Interviewer: The target is profilin, a small actin-binding protein, with this sequence: MAGWNAYIDNLMADGTCQDAAIVGYKDSPSVWAAVPGKTFVKSRPAEVAVLVGKDRSSFFVNGLTLGGQKCSVIRDSLLLDGEYTMDLRTKSTGGAPTFNLTVTMTAKTLVLLMGKEGVHGGLINKKCYEMASHLRRSQY

The starting design is a nanobody: QLQLVESGGGLVQAGGSLRLSCTASGSTRSSGWFRQGPGKEREFVAYIFVSDGSTYYADSVKGRFTISRDNAKNTLYLQMNSLKSEDTAVYYCAAQDLRDILSNVWGKGTRVTVSS

Backbone model:
């Protein structure tokens, strides 16, 4: 999706984030655009199904994965009208840094955004939320 | 095209204060301050959203720096208090044009030097 890369470029442009993707979640889930060579580009249909699924409790206990990256779920309002956001943090082994990330849902897509080390989750949430709001106003 | 001009940089002693300004040629959707110290990558400092006025800070500046905005003047501010030698950097403002979510515009930067 050549046009969708512009949204990825914009999300990445200020240097607060390390990864971004736009993923279609309806019918046959697929990555519409993503930062190449990073985590979200590797997102699988089964992982997307967990994000948008009706079971909103198991992932608080077991976590989930995105592009194979294990994540803890911090807050889930993904299916809540007027919010449509889910906040997560990557899991780490061996003392490696963890990163905050947000998933937002629009009419047709999920917007995934991961911050760099030390970037506050609230900033990542707000950036992701504002992009998703724009897409929703544009019927996506 | 949206343009950004920073001002207010200079030399200041540790413990001192400095106020940076960034004047935009038009309305912005969101904007923030970033900095690049010697030999370092550019890093996030502070961010403000027009939609609800919410603000966010890097851990290293929290409690010492305050971001604010004057909508009538299209001007973004960074009040820097209790300055440390580690705050020495070129400070850049960045913003999105209100009419174009795909925009991302940077100023040329203003140098801040904190002497010990």
């Amino acid at each position: 999706m050549a046009g969708w890369n512009a949204y990825i470029d914009n999300l990445m442009a200020d240097g607060t984030c390390q990864d971004a993707a736009i993923v279609g979640y309806k019918d046959s889930p697929s990555v519409w655009a993503a930062v190449p060579g990073k985590t979200f580009v590797k997102s699988r249909p089964a992982e997307v199904a967990v994000l948008v699924g009706k079971d909103r409790s198991s992932f608080f206990v077991n976590g989930l994965t995105l592009g194979g990256q294990k994540c803890s779920v911090i807050r889930d309002s993904l299916l809540l009208d007027g919010e449509y956001t889910m906040d997560l943090r990557t899991k780490s082994t061996g003392g490696a840094p963890t990163f905050n990330l947000t998933v937002t849902m629009t009419a047709k897509t999920l917007v995934l955004l991961m911050g760099k080390e030390g970037v506050h989750g609230g900033l990542i949430n707000k950036k992701c939320y504002e992009m998703a709001s724009h897409l929703r106003r544009s019927q996506y | 095209q949206l343009q950004l001009v920073e001002s207010g940089g200079g030399l200041v002693q540790a413990g001192g204060s400095l106020r940076l300004s960034c004047t935009a040629s038009g309305s912005t959707r969101s904007s923030g301050w970033f900095r690049q110290g010697p030999g370092k990558e550019r890093e996030f400092v502070a961010y403000i959203f027009v939609s609800d006025g919410s603000t966010y800070y890097a851990d290293s500046v929290k409690g010492r720096f305050t971001i604010s905005r004057d909508n009538a003047k299209n001007t973004l501010y960074l009040q820097m208090n209790s300055l440390k030698s580690e705050d020495t950097a070129v400070y850049y403002c960045a913003a999105q044009d209100l009419r174009d979510i795909l925009s991302n515009v940077w100023g040329k930067g203003t140098r801040v030097t904190v002497s010990s």

How does it sit?

Designer: Numbering sequentially along each chain, with no antibody scheme, binder Phe44, Tyr47, Phe49 and Tyr56 gather around Leu123 on a target helix, and binder Asp52 forms a salt bridge with target Lys126. Binder residues 101 to 104 lie along another helix, which carries target Asn10. These structures and all the binding changes come from a model's predictions, not from laboratory measurements.

Interviewer: Binder Ile101 touches target Met131 and His134, Leu102 touches target Ala6, Tyr7 and Asn10, and both backbones hydrogen-bond to Asn10. What does Ile101Ser + Leu102Thr do?

Designer: It is predicted to be strongly deleterious, and the model cannot place the binder reliably. Small polar side chains probably cover this largely nonpolar patch poorly, though the two swaps cannot be judged separately.

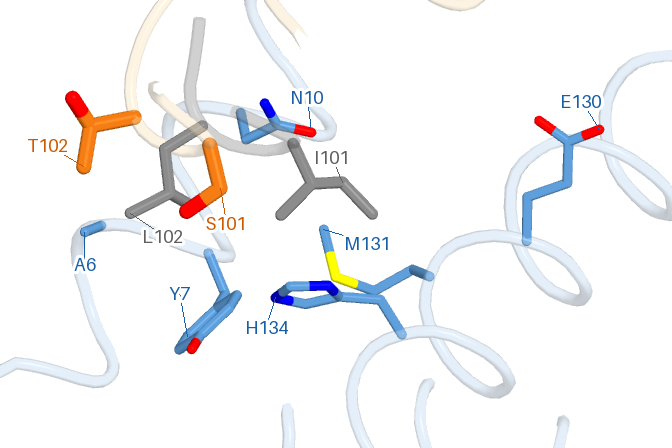
Ile101Ser + Leu102Thr, with old side chains gray, new ones orange, and target residues, including Tyr7, Asn10, Met131 and His134, blue. Throughout, dashed lines are the polar contacts of just the one model drawn; some don't hold up in repeat predictions, and the text doesn't count them.

Interviewer: Binder Arg29 sits near another positive charge, target Arg137. What about Arg29Ser?

Designer: The predicted effect is negative, and the pose becomes uncertain. Removing a like charge might seem helpful, so the contacts do not explain this.

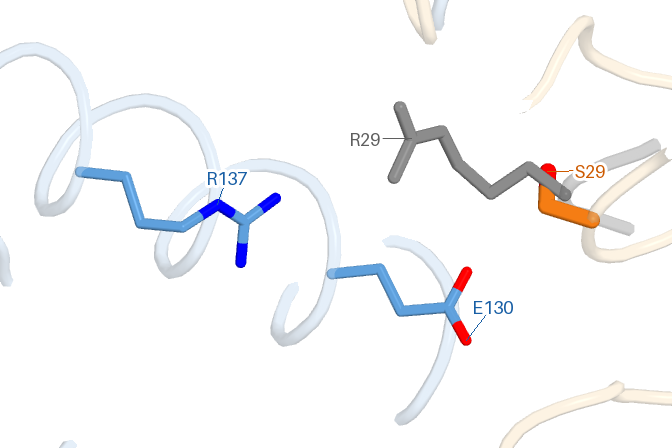
Arg29Ser with target Glu130 and Arg137.

Interviewer: And Arg99Ala + Asn104Tyr? Binder Arg99 has no stable target contact, while Asn104 rests against target Ala13.

Designer: This variant is expected to help and becomes the parent sequence, on which further swaps are made. Tyr104 reaches target Asp14 as well as Ala13, and binder Arg29 now meets target Glu130. Binder Phe34 loses target Thr16, and Leu102 and Ser103 lose their backbone hydrogen bonds to target Asn10. The ring's wider coverage may outweigh those losses, but either swap could be responsible.

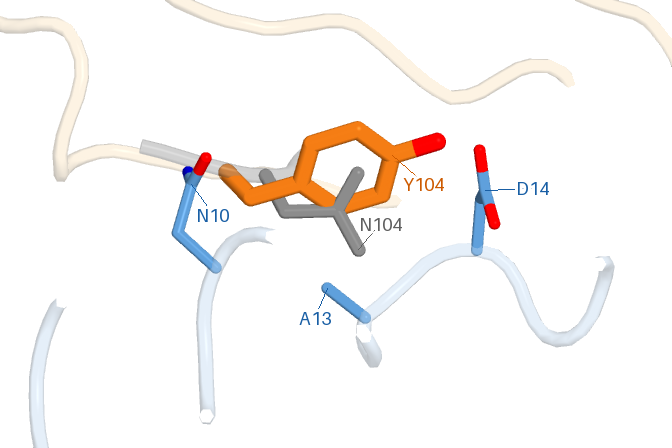
Asn104Tyr with target Asn10, Ala13 and Asp14.

Interviewer: With binder Arg29 now against target Glu130, how does Arg29Ser fare?

Designer: Here it is predicted to be neutral, so Arg29 stays. Serine makes no lasting contact, and binder Ile101 loses target Met131. The swap's effect apparently depends on the surrounding sequence.

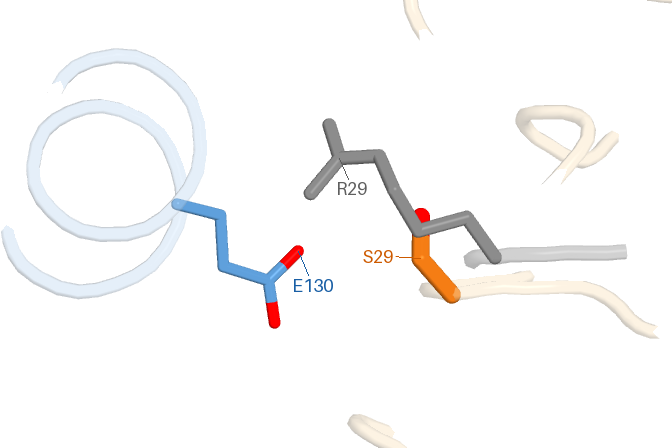
Arg29Ser with target Glu130.

Interviewer: Binder Ser31 makes no consistent contact with profilin. What happens with Ser31Ala?

Designer: The variant is more likely to bind, by the model, and becomes the parent sequence. Alanine has no steady partner either, so the contacts offer no explanation. It may favor a useful loop shape.

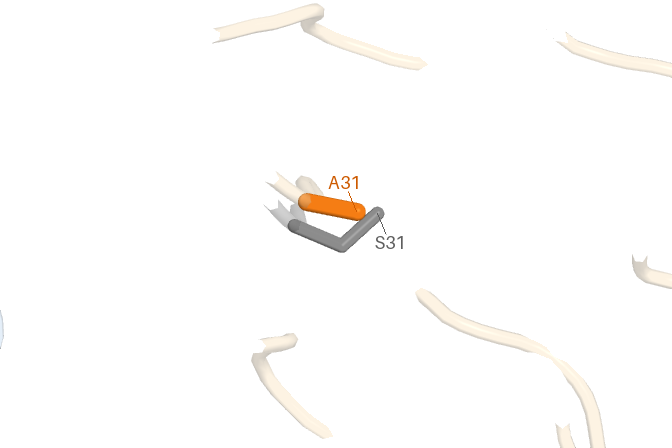
Ser31Ala, with no target residue close enough to draw.

Interviewer: Binder Tyr56 lies against target His120, Gly122, Leu123 and Lys126, while Ile101 meets target Asn10, Met131 and His134. What about Tyr56Leu + Ile101Phe?

Designer: That is expected to hurt badly, and no dependable pose emerges. Both replacements are hydrophobic, so shape probably matters: leucine may cover less than tyrosine, or phenylalanine may crowd the space isoleucine fills.

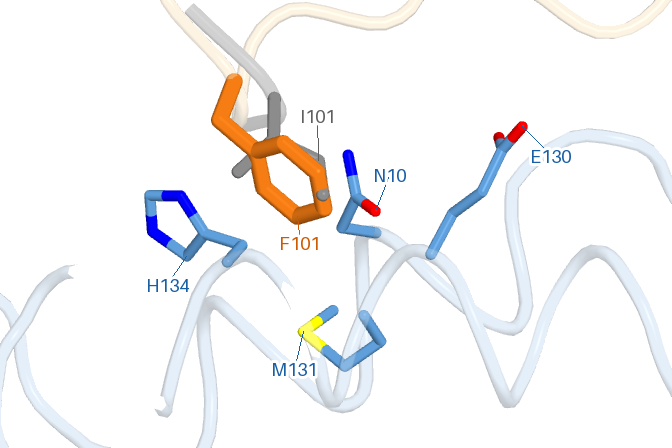
Ile101Phe with target Asn10, Glu130, Met131 and His134.

Interviewer: Binder Tyr47 touches target Leu123, which Tyr56 also covers. How does Tyr47Phe + Tyr56Ala compare with the parent sequence?

Designer: By the model, it is far less likely to bind, and its placement is unclear. Position 47 loses only a hydroxyl while 56 loses its whole ring, making the latter the likelier cause, though neither is isolated.

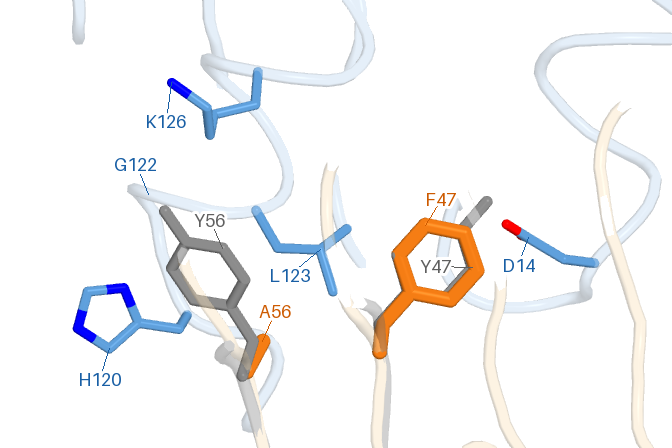
Tyr47Phe + Tyr56Ala laid onto the parent's pose, with target His120, Gly122, Leu123 and Lys126.

Interviewer: Tyr56Asp + Tyr104His changes that same ring and the one against target Ala13 and Asp14. What is the result?

Designer: The predicted effect is strongly negative, with no trustworthy interface to inspect. Burying aspartate against target Leu123 would probably be costly, and the smaller histidine may also give up contact.

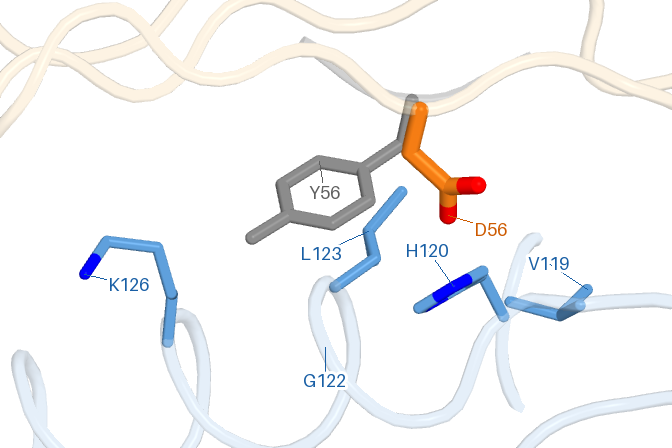
Tyr56Asp laid onto the parent's pose, with target His120, Gly122, Leu123 and Lys126.

Interviewer: Binder Phe49 contacts target Leu123, Lys126, Lys127 and Glu130, overlapping Tyr56's patch. What does Phe49Asn + Tyr56Lys do?

Designer: It is predicted to be highly deleterious, leaving the binder without a settled position. Rings can lie along leucine and the carbon stems of lysines. These swaps likely sacrifice that packing and bring a positive charge near target Lys126.

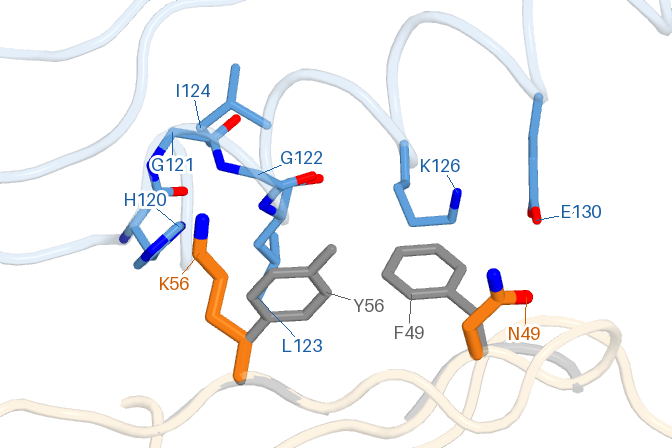
Phe49Asn + Tyr56Lys laid onto the parent's pose, with target Leu123, Lys126 and Glu130.

Interviewer: Neither binder Thr28 nor Val50 steadily touches the target. What about Thr28Ala + Val50Phe?

Designer: The pair is predicted to be strongly beneficial and joins the parent sequence. Neither new residue holds a target contact, and binder Leu102 loses its packing against target Asn10, so the contacts do not account for the gain. One or both swaps might support the binding loops from within the nanobody.

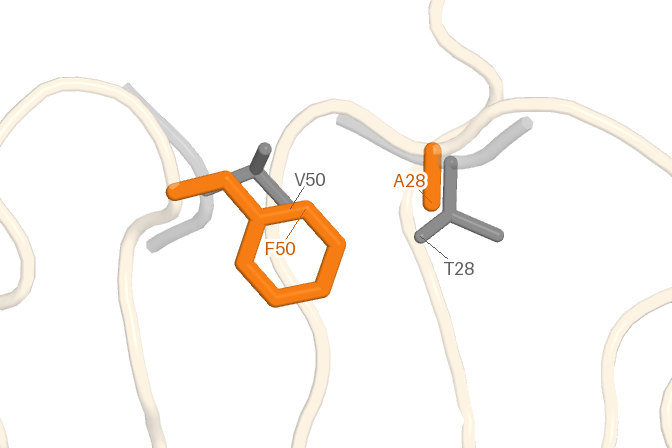
Thr28Ala + Val50Phe, with no target residue near enough to show.

Interviewer: Binder Tyr104 now hydrogen-bonds to target Asp14 while touching it and Ala13, and Phe50 has no target partner. How does Phe50Val + Tyr104Leu do?

Designer: It is expected to hurt considerably, and the pose is unreliable. Leucine's side chain cannot make that hydrogen bond, and valine undoes part of the preceding change. Either could matter.

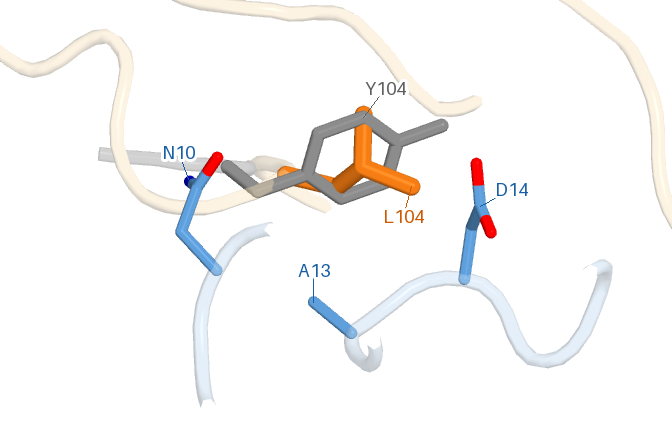
Tyr104Leu laid onto the parent's pose, with target Asn10, Ala13 and Asp14.

Interviewer: And Ala31Ser + Ser103Leu? Binder Ala31 has no regular contact, and Ser103 only grazes target Asn10.

Designer: The model makes this variant much less likely to bind. Ser31 still lacks a partner, Leu103 only brushes Asn10, and binder Leu102 regains its packing there, none of which explains the drop. Since alanine at 31 was favored alone, reversing it plausibly contributes.

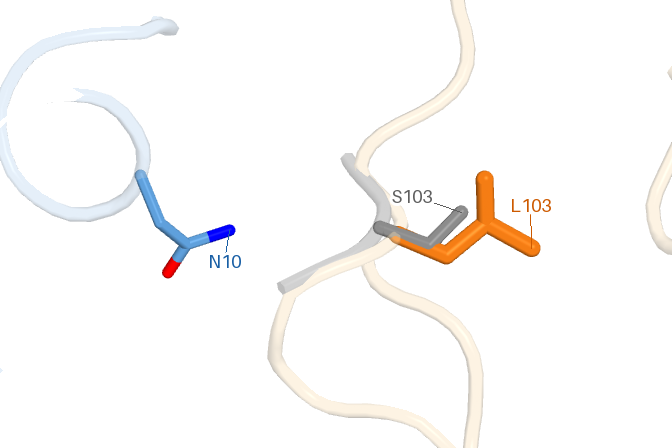
Ser103Leu with target Asn10.

Interviewer: In the parent sequence, Arg29 is again near target Arg137, and Ser103 skims target Asn10. What about Arg29Ser + Ser103Lys?

Designer: The predicted effect is positive, and both swaps are carried forward. Ser29 lightly touches target Glu130, Lys103 hardly reaches Asn10, and binder Ile101 gains target Tyr7. Relief of charge repulsion is possible, but Arg29Ser alone was unfavorable or neutral earlier, so Lys103 or the changed background may matter.

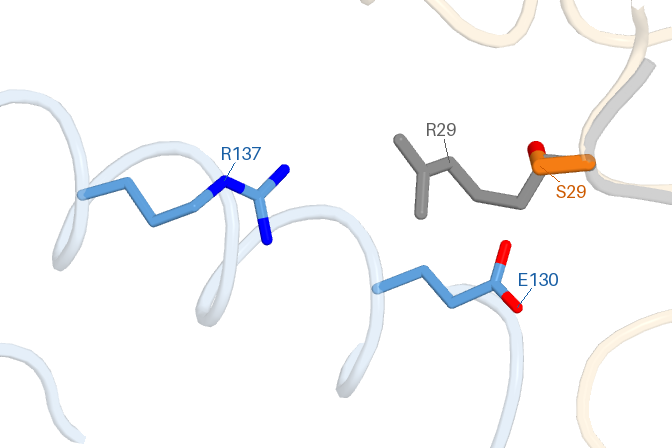
Arg29Ser with target Glu130 and Arg137.

Interviewer: Binder Ser54 makes only glancing contact with target Lys126. What does Ser54Asp do?

Designer: It is predicted to be neutral, so the parent sequence stands. Asp54 packs against Lys126 and forms a salt bridge. That may add little because binder Asp52 already pairs with this lysine, or because shedding water offsets the attraction.

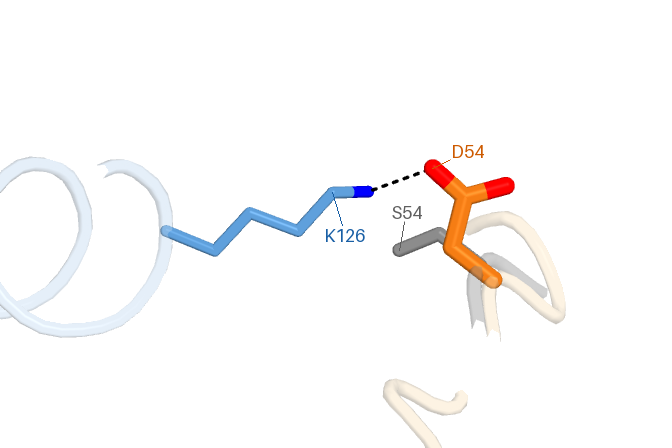
Ser54Asp with target Lys126.

Interviewer: And Asp52Trp, at the binder residue making that existing salt bridge to target Lys126?

Designer: The predicted effect is sharply negative, with no convincing pose. Tryptophan removes the charge pairing and adds bulk, and either could disrupt the fit.

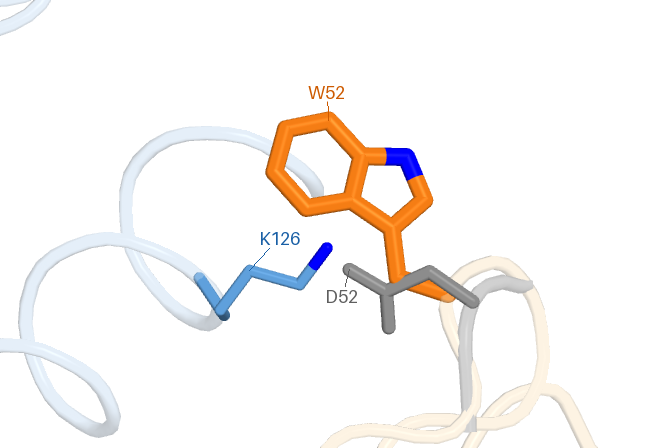
Asp52Trp laid onto the parent's pose, with target Lys126.

Interviewer: Which design comes out best overall?

Designer: The one carrying Thr28Ala + Arg29Ser + Ser31Ala + Val50Phe + Arg99Ala + Ser103Lys + Asn104Tyr. By the model, it is far more likely to bind than the start, and its interface is confidently predicted.

Its sequence is: QLQLVESGGGLVQAGGSLRLSCTASGSASSAGWFRQGPGKEREFVAYIFFSDGSTYYADSVKGRFTISRDNAKNTLYLQMNSLKSEDTAVYYCAAQDLADILKYVWGKGTRVTVSS

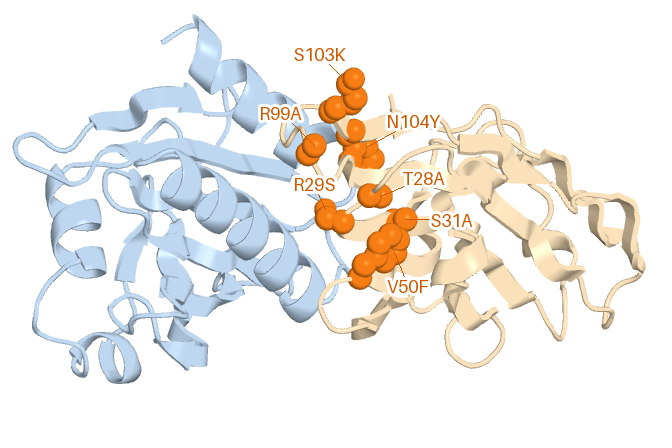
The final complex, with profilin pale blue, the binder pale orange, and side chains that differ from the start as orange spheres.

Interviewer: What does this target want from a binder?

Designer: The predictions favor an aromatic cluster, binder Phe44, Tyr47, Phe49 and Tyr56, around target Leu123, with an aspartate at 52 pairing with target Lys126. They also favor branched hydrophobic side chains: binder Ile101 against target Tyr7, Met131 and His134, and Leu102 against target Ala6 and Tyr7. Binder Gln96 and the Ile101 backbone hydrogen-bond to target Asn10, while binder Phe34, Tyr104 and Trp106 surround target Asp14.

They disfavor tryptophan at binder position 52, and variants that remove the rings at 49, 56 or 104 or make 101 and 102 polar, although those come from paired swaps. A second salt bridge to target Lys126 brings no predicted gain. Away from direct contact, the predictions favor binder Ala31, and Ala28 together with Phe50.